# Changing a minibinder against Lachnospiraceae thioredoxin

The target is thioredoxin from Lachnospiraceae.

Target sequence: MAVRVSKTDFEEKVLKEKLPVLVDFYSDSCVACKKLAPVLGNAEDDYEDKIKVYKVNTNFDVELAEQYEVQANPTLILFKDGQAKDRKTGALKQAELNSWIEGLL

Starting minibinder: DKYREALNELLDRIDYLVDDPEEKAEVKEFVRNVAKKGYRDLSEEEKRIVKSMSMNFGVPIEKYLNQ

Here is the predicted structure of the unmutated complex.
Amino acid sequence: MAVRVSKTDFEEKVLKEKLPVLVDFYSDSCVACKKLAPVLGNAEDDYEDKIKVYKVNTNFDVELAEQYEVQANPTLILFKDGQAKDRKTGALKQAELNSWIEGLL
Amino acid sequence: DKYREALNELLDRIDYLVDDPEEKAEVKEFVRNVAKKGYRDLSEEEKRIVKSMSMNFGVPIEKYLNQ
């Protein structure tokens, strides 16, 4: 299960990370977010040394969600070299997520 | 007590909407704290969280905060 990050550790864990970082912006009550969670767990295991995976609670970290203009849950944003490179909304299937990650490695 | 009943109703809806035990506890603790303070006495950060939760949960949380 992806580690939750907040505005207090986002810079260190996401922006300064050398590996690509996948960030899941989610809500506690979101059905699509619940569907995405195991797919992300599999990706975290399969790409262990190639990516980092974190999650942000859009209820409690409103400033981060606003900063990255997150308007739907879930929103996945891929960061590379401290920059948001691409994003996807909604629950991705495993193959779709894997293809997206591999295209941005 | 009308306000106690309203708070209990909100907490029951959170029990229904949030599955993860740790996240459920976090949400319930936040809701109890803001209910104790009252909406008028919330910080700007607390008001933003209440607004975000209301939108994400589809529940008008501020109606339950004894305004």

All structures and binding outcomes described here are computed predictions, not measurements.

## 1. G38P/R40K/N56D

G38P/R40K/N56D is a poorer predicted binder than the starting design, which remains the incumbent. The binder's N56, in helix 3, originally hydrogen-bonds to target T58, N59 and N73, and through its backbone to S29. Binder loop residues G38 and R40 have no lasting contact with the target. The variant cannot be placed reliably on the target, so there are no new contacts to show which change is responsible.

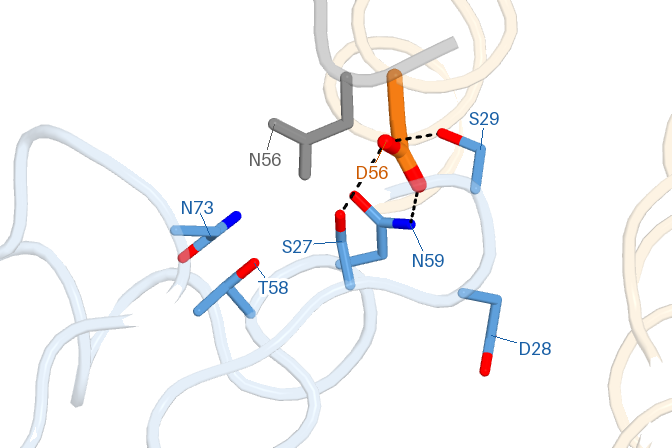
Binder change N56D, with the old side chain in gray, the new one in orange, and target S27, D28, S29, T58, N59 and N73 in blue. Each close-up shows one of several predicted models, with close polar atoms joined by dashes; a bond that most other predictions lack is treated as absent in the text.

## 2. E45K

With E45K, predicted affinity is higher, and the variant becomes the incumbent. The glutamate in binder helix 3 makes no persistent contact, whereas the lysine just grazes target F60 and E63. Such light contact suggests an electrostatic benefit: a negative charge near an acidic target residue becomes positive, and opposite charges attract even at a distance.

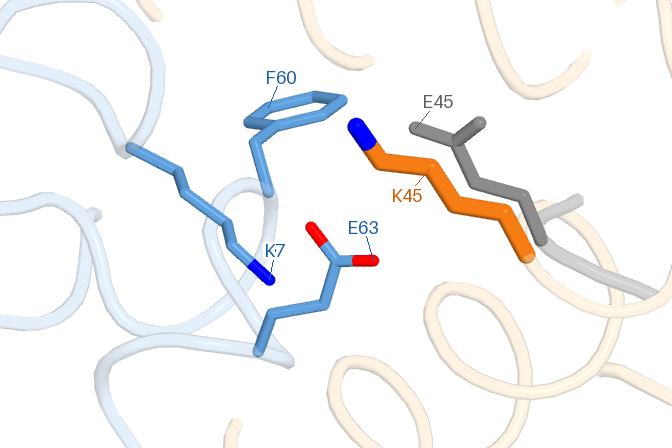
Binder change E45K with target K7, F60 and E63.

## 3. L17I/E23D/N56D

L17I/E23D/N56D makes the modelled interaction stronger, and all three changes are carried forward. In binder helix 1, I17 keeps the backbone hydrogen bond to target K34 and adds contact with S29. In helix 2, the shorter D23 retains a hydrogen bond to target Y26, adds one to N57 and forms a salt bridge with R4. Binder D20 now pairs with target K55.

Binder D56 hydrogen-bonds to target S27, S29 and N59, whose hydroxyl and amide groups suit a carboxylate. No single change can take the credit. N56D also appears in variant 1, which shows why one poor combination should not rule out its members.

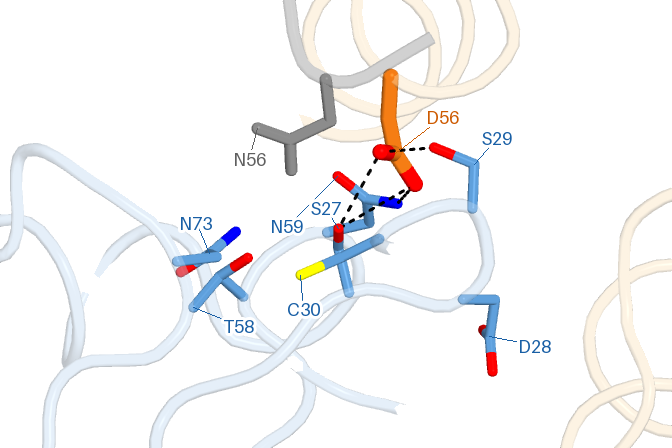
Binder change N56D among target residues including S27, D28, S29 and N59.

## 4. D23H/S52H/M53I

For D23H/S52H/M53I, predicted binding is weaker than the incumbent's. Binder H23 hydrogen-bonds to target D28 and N57 but gives up the salt bridge to R4, and binder D20 loses its pairing with target K55. In helix 3, H52 rests against target N59 and V62 without serine's hydrogen bond, while I53 touches target N59 and F60. The added packing may not repay the lost polar interactions.

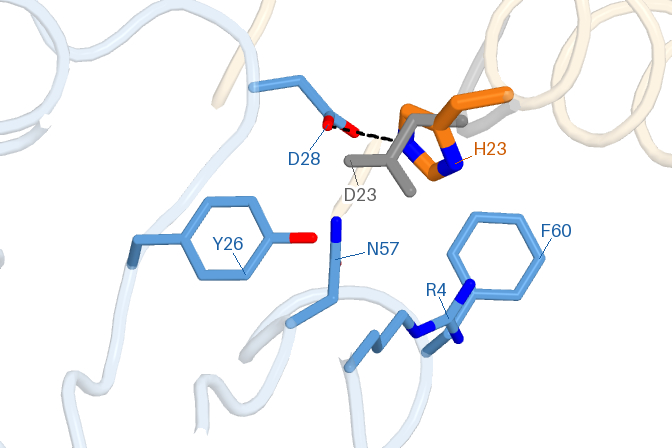
Binder change D23H with target R4, Y26, D28, N57 and F60.

## 5. F57L

F57L alone gives lower predicted affinity, so phenylalanine stays. This helix 3 residue brushes target D28, S29 and N59, and leucine reaches only the first two. Binder D56 also comes close to the like charge of target D28. The ring may help position this end of the helix, although contacts so faint offer little explanation.

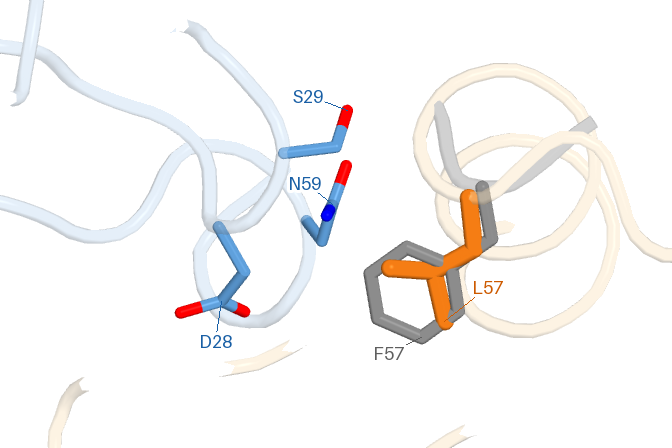
Binder change F57L beside target D28, S29 and N59.

## 6. Y39F

Y39F is a much poorer predicted binder and is dropped. Neither side chain at this binder loop position stays in contact with the target, so the interface does not explain the result. Only a hydroxyl group is removed, and one possibility is that it supports the binder's own fold.

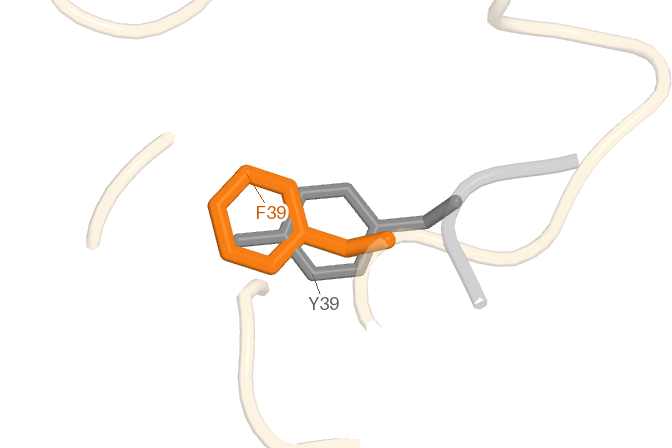
Binder change Y39F, with no target residue near enough to be drawn.

## 7. D19Q/I49L/S52G

With D19Q/I49L/S52G, the modelled interaction gets much weaker, and no dependable bound arrangement emerges. In the incumbent, which stands, binder D19 forms a salt bridge with target K34, binder I49 lies against target F60, and binder S52 hydrogen-bonds to target N59. Glutamine removes the charge, leucine alters the shape, and glycine lacks the hydroxyl and tends to loosen helices. Any of these could contribute.

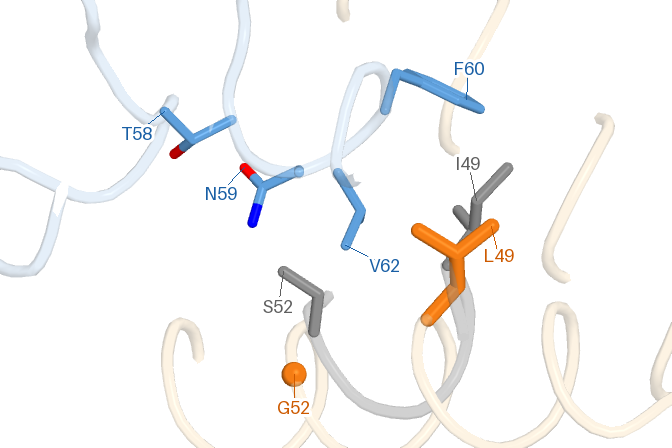
Binder changes I49L/S52G with target T58, N59, F60 and V62.

## 8. I49T/S52A

I49T/S52A has lower predicted affinity and is not kept. Binder T49 still meets target F60 and adds a hydrogen bond to the backbone of N59, while binder A52 touches N59 without serine's hydrogen bond. Elsewhere, binder R48 gains a salt bridge with target E63, and binder D23 loses its bond to target N57. The new polar contacts apparently fail to offset the lost ones and the less hydrophobic partner for F60.

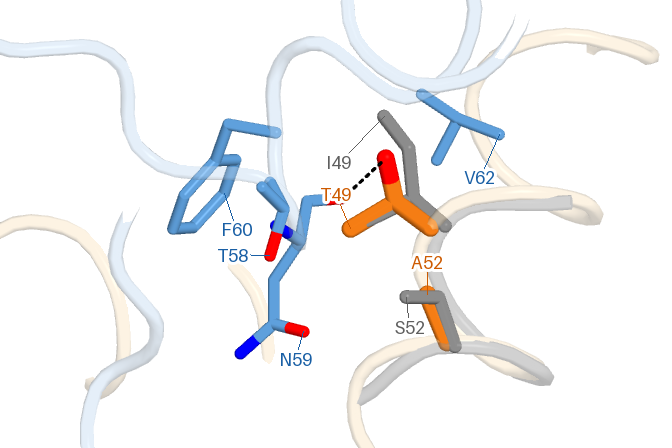
Binder changes I49T/S52A with target T58, N59, F60 and V62.

## 9. D23E/M53S

After D23E/M53S, predicted binding is much weaker, and the incumbent holds. Binder E23 keeps the hydrogen bonds to target Y26 and N57 but touches R4 without forming a salt bridge. Binder S53 still reaches target F60, though a small polar side chain offers an aromatic ring little cover, and binder E26 loses contact with that ring. Either change could be costly.

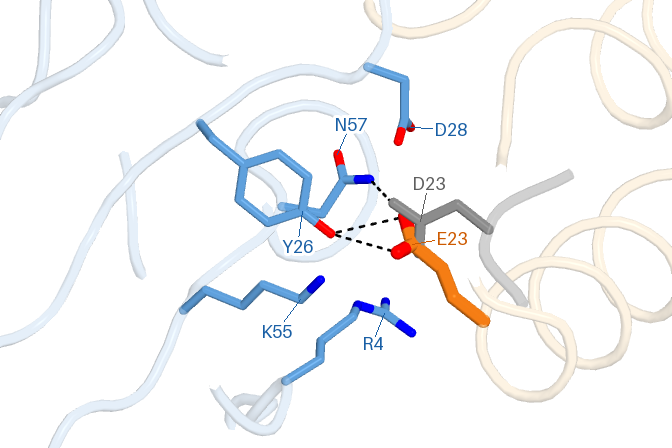
Binder change D23E with target R4, Y26, D28, K55 and N57.

## 10. I17L/V18L

I17L/V18L has much lower predicted affinity and is discarded. Binder L17 keeps the backbone bond to target K34 but leaves S29, while L18, in the binder's adjoining loop, meets target D28 as valine does. Farther along, binder D23 loses its links to target R4 and N57. Isoleucine and valine branch next to the backbone, and replacing both may shift how this stretch sits on the target.

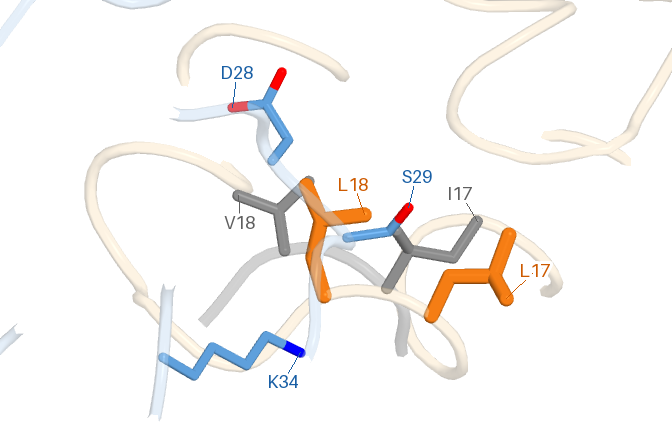
Binder changes I17L/V18L near target D28, S29 and K34.

## 11. D19E/V27L

D19E/V27L is a poorer predicted binder, leaving the incumbent in place. Binder E19 preserves the salt bridge with target K34, and L27, in binder helix 2, reaches target D28 as well as F60. However, binder M53 loses contact with F60. The larger leucine may crowd the space around the ring, although its effect cannot be separated from that of D19E.

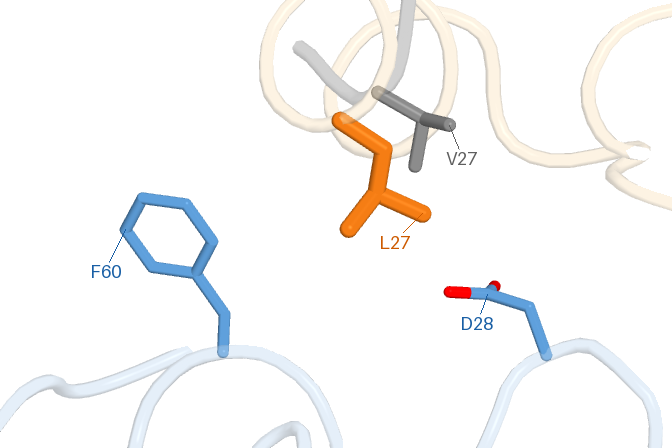
Binder change V27L with target D28 and F60.

## 12. D23P/R48I/D56L

D23P/R48I/D56L makes predicted binding much weaker and is rejected. The variant has no reliable placement, so only the old contacts offer clues. Binder D23 and R48 form salt bridges with target R4 and E66, respectively, and binder D56 hydrogen-bonds to target S27, S29 and N59. Nonpolar side chains can replace none of these, and proline may also distort helix 2.

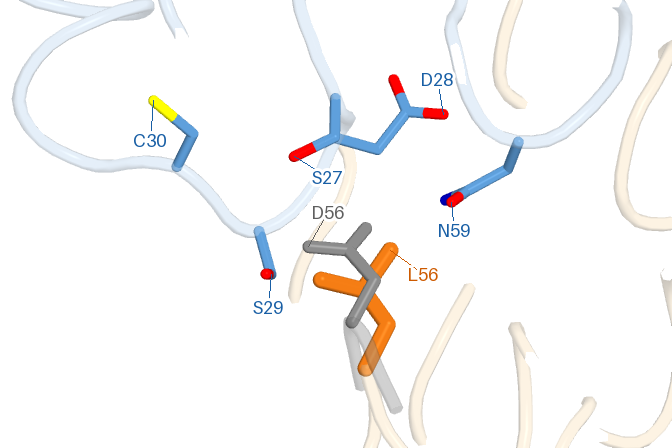
Binder change D56L, with the variant laid onto the earlier design's pose beside target S27, D28, S29, C30 and N59.

## 13. D12K/M53L

D12K/M53L is a better predicted binder and takes over as the incumbent. Binder L53 rests against both target N59 and F60, where methionine meets only F60. Binder R48 gains contact with target V62, although binder D23 loses its bond to target N57. A snugger hydrophobic fit is plausible. Position 12, in helix 1, has no lasting target contact before or after, but its charge reversal could also contribute.

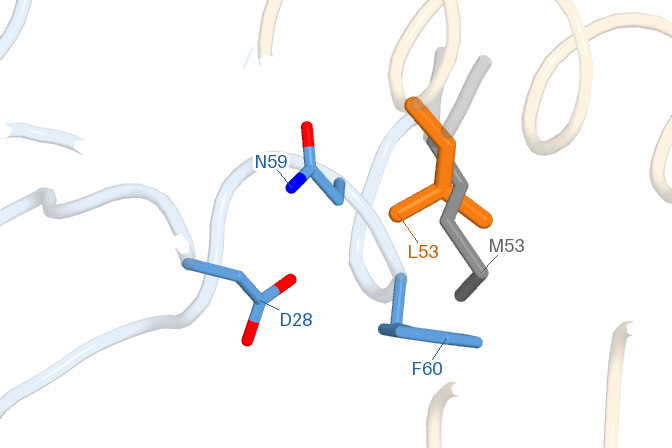
Binder change M53L with target D28, N59 and F60.

## 14. V27A/V34A

With V27A/V34A, the modelled interaction gets stronger, and both changes join the incumbent. Binder A27 still touches target F60 but no longer presses against D28, and binder D56 is no longer close to that aspartate's negative charge. Position 34, also in helix 2, stays off the interface. A smaller residue at 27 may let the surfaces settle better, which would fit the result with leucine in variant 11, though neither variant isolates this position.

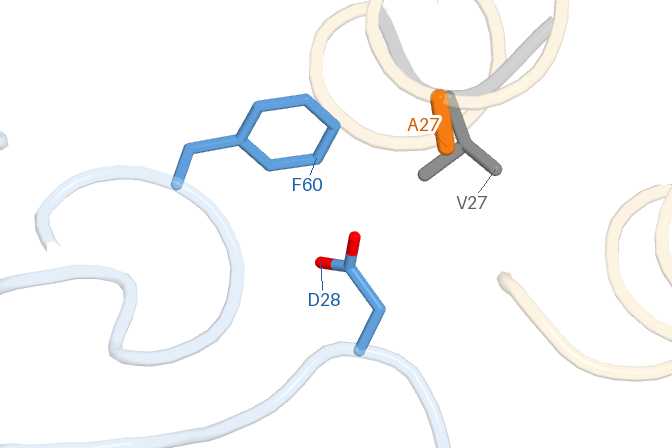
Binder change V27A with target D28 and F60.

## 15. D23Y/L53W

For D23Y/L53W, predicted affinity is lower, and neither change is retained. Both new binder rings touch target F60 and hydrogen-bond to D28, but Y23 lacks the salt bridge to target R4. Binder I17 and D19 also lose their bonds to target K34, and binder V18 parts from target D28. The bulky rings seem to gain local contacts at the expense of the neighboring patch.

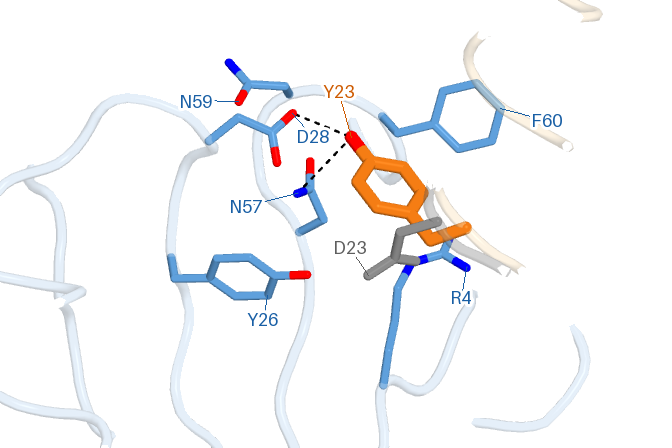
Binder change D23Y, with the old binder laid onto the new pose beside target R4, Y26, D28, N57, N59 and F60.

## 16. I17L/K45E

I17L/K45E restores two starting residues, and predicted binding is weaker, so I17 and K45 stay. Binder L17 again loses contact with target S29. Binder E45 gives up lysine's glancing contacts with target F60, V62 and E63, and the salt bridge between binder R48 and target E66 disappears. This agrees with variant 2 in suggesting that the acidic target helix favors a positive partner.

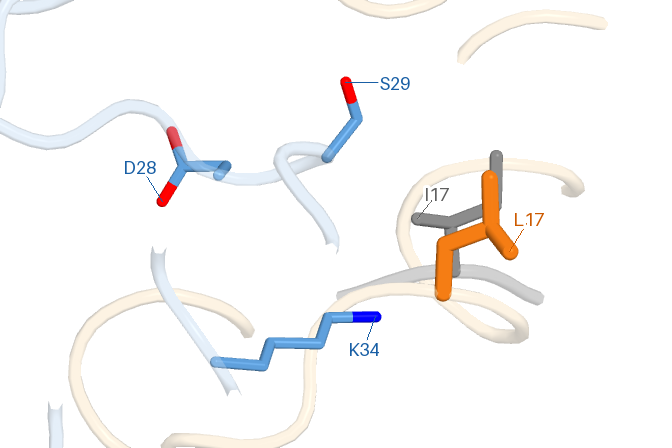
Binder change I17L near target D28, S29 and K34.

## 17. D23E/E26A

D23E/E26A makes the modelled interaction weaker, and the incumbent is unchanged. Binder E23 looks well connected, with salt bridges to target R4 and K55 and hydrogen bonds to Y26 and N57. Alanine at binder position 26, however, loses both the salt bridge to target R4 and the contact with F60. That loss may outweigh the gains, although glutamate at 23 also appears in variant 9 and could share the cost.

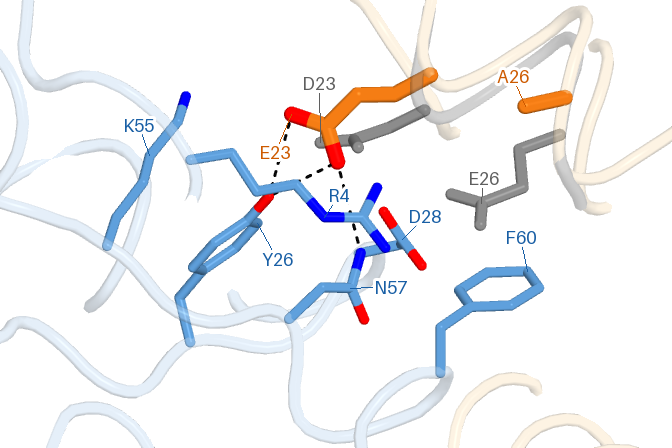
Binder changes D23E/E26A with target R4, Y26, D28, K55, N57 and F60.

## 18. F57L

F57L, now made in the current incumbent, again has lower predicted affinity and is not adopted. Binder F57 lies against target D28 and S29, whereas leucine reaches only S29. As in variant 5, binder D56 ends up near target D28. Seeing this in two backgrounds supports the idea that the ring helps keep the two negative charges apart.

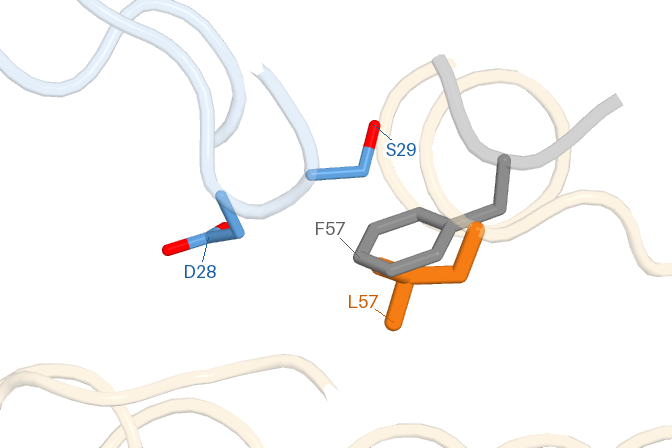
Binder change F57L beside target D28 and S29.

## What the predictions favor

The best design overall is variant 14, which carries D12K/L17I/E23D/V27A/V34A/E45K/M53L/N56D. Its predicted binding is much stronger than that of the starting design, and its interface is modelled with confidence.

Final sequence: DKYREALNELLKRIDYIVDDPEDKAEAKEFVRNAAKKGYRDLSEKEKRIVKSLSMDFGVPIEKYLNQ

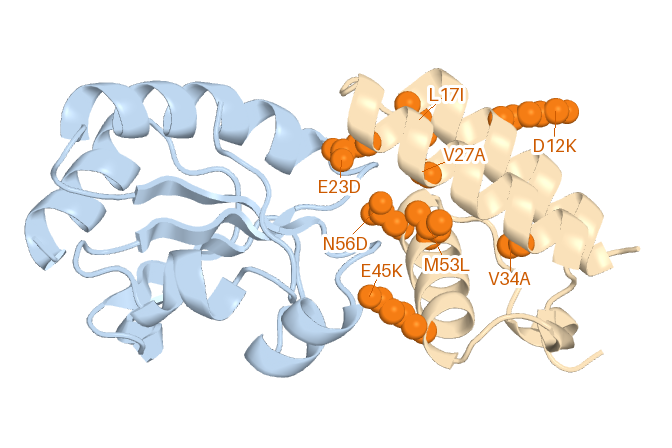
The whole final complex, with the target in pale blue, the binder in pale orange and the side chains that differ from the start as orange spheres.

The predictions favor a close-fitting, mostly hydrophobic surround for target F60, supplied by binder A27, F30, I49 and L53 together with E26. Position 27 fares best when small, and 53 with a medium-sized nonpolar side chain, though both were changed only in combinations.

Around this center, the favored contacts are largely polar. Binder D23 and E26 pair with target R4, and binder D19 with target K34. Binder S52 hydrogen-bonds to target N59, and binder D56 to target S27, S29 and N59. Positive binder residues at 45 and 48 complement target E63 and E66. Against the target's D28 and S29, the predictions prefer the binder's branched I17 and V18 and aromatic F57.

They argue against a negative charge at binder position 45, leucine at 57 and removing the hydroxyl of Y39, even though it lies off the interface. They also disfavor combinations that put bulky rings at 23 and 53, make 49 or 53 small and polar, or strip away the charged and hydrogen-bonding side chains around the center.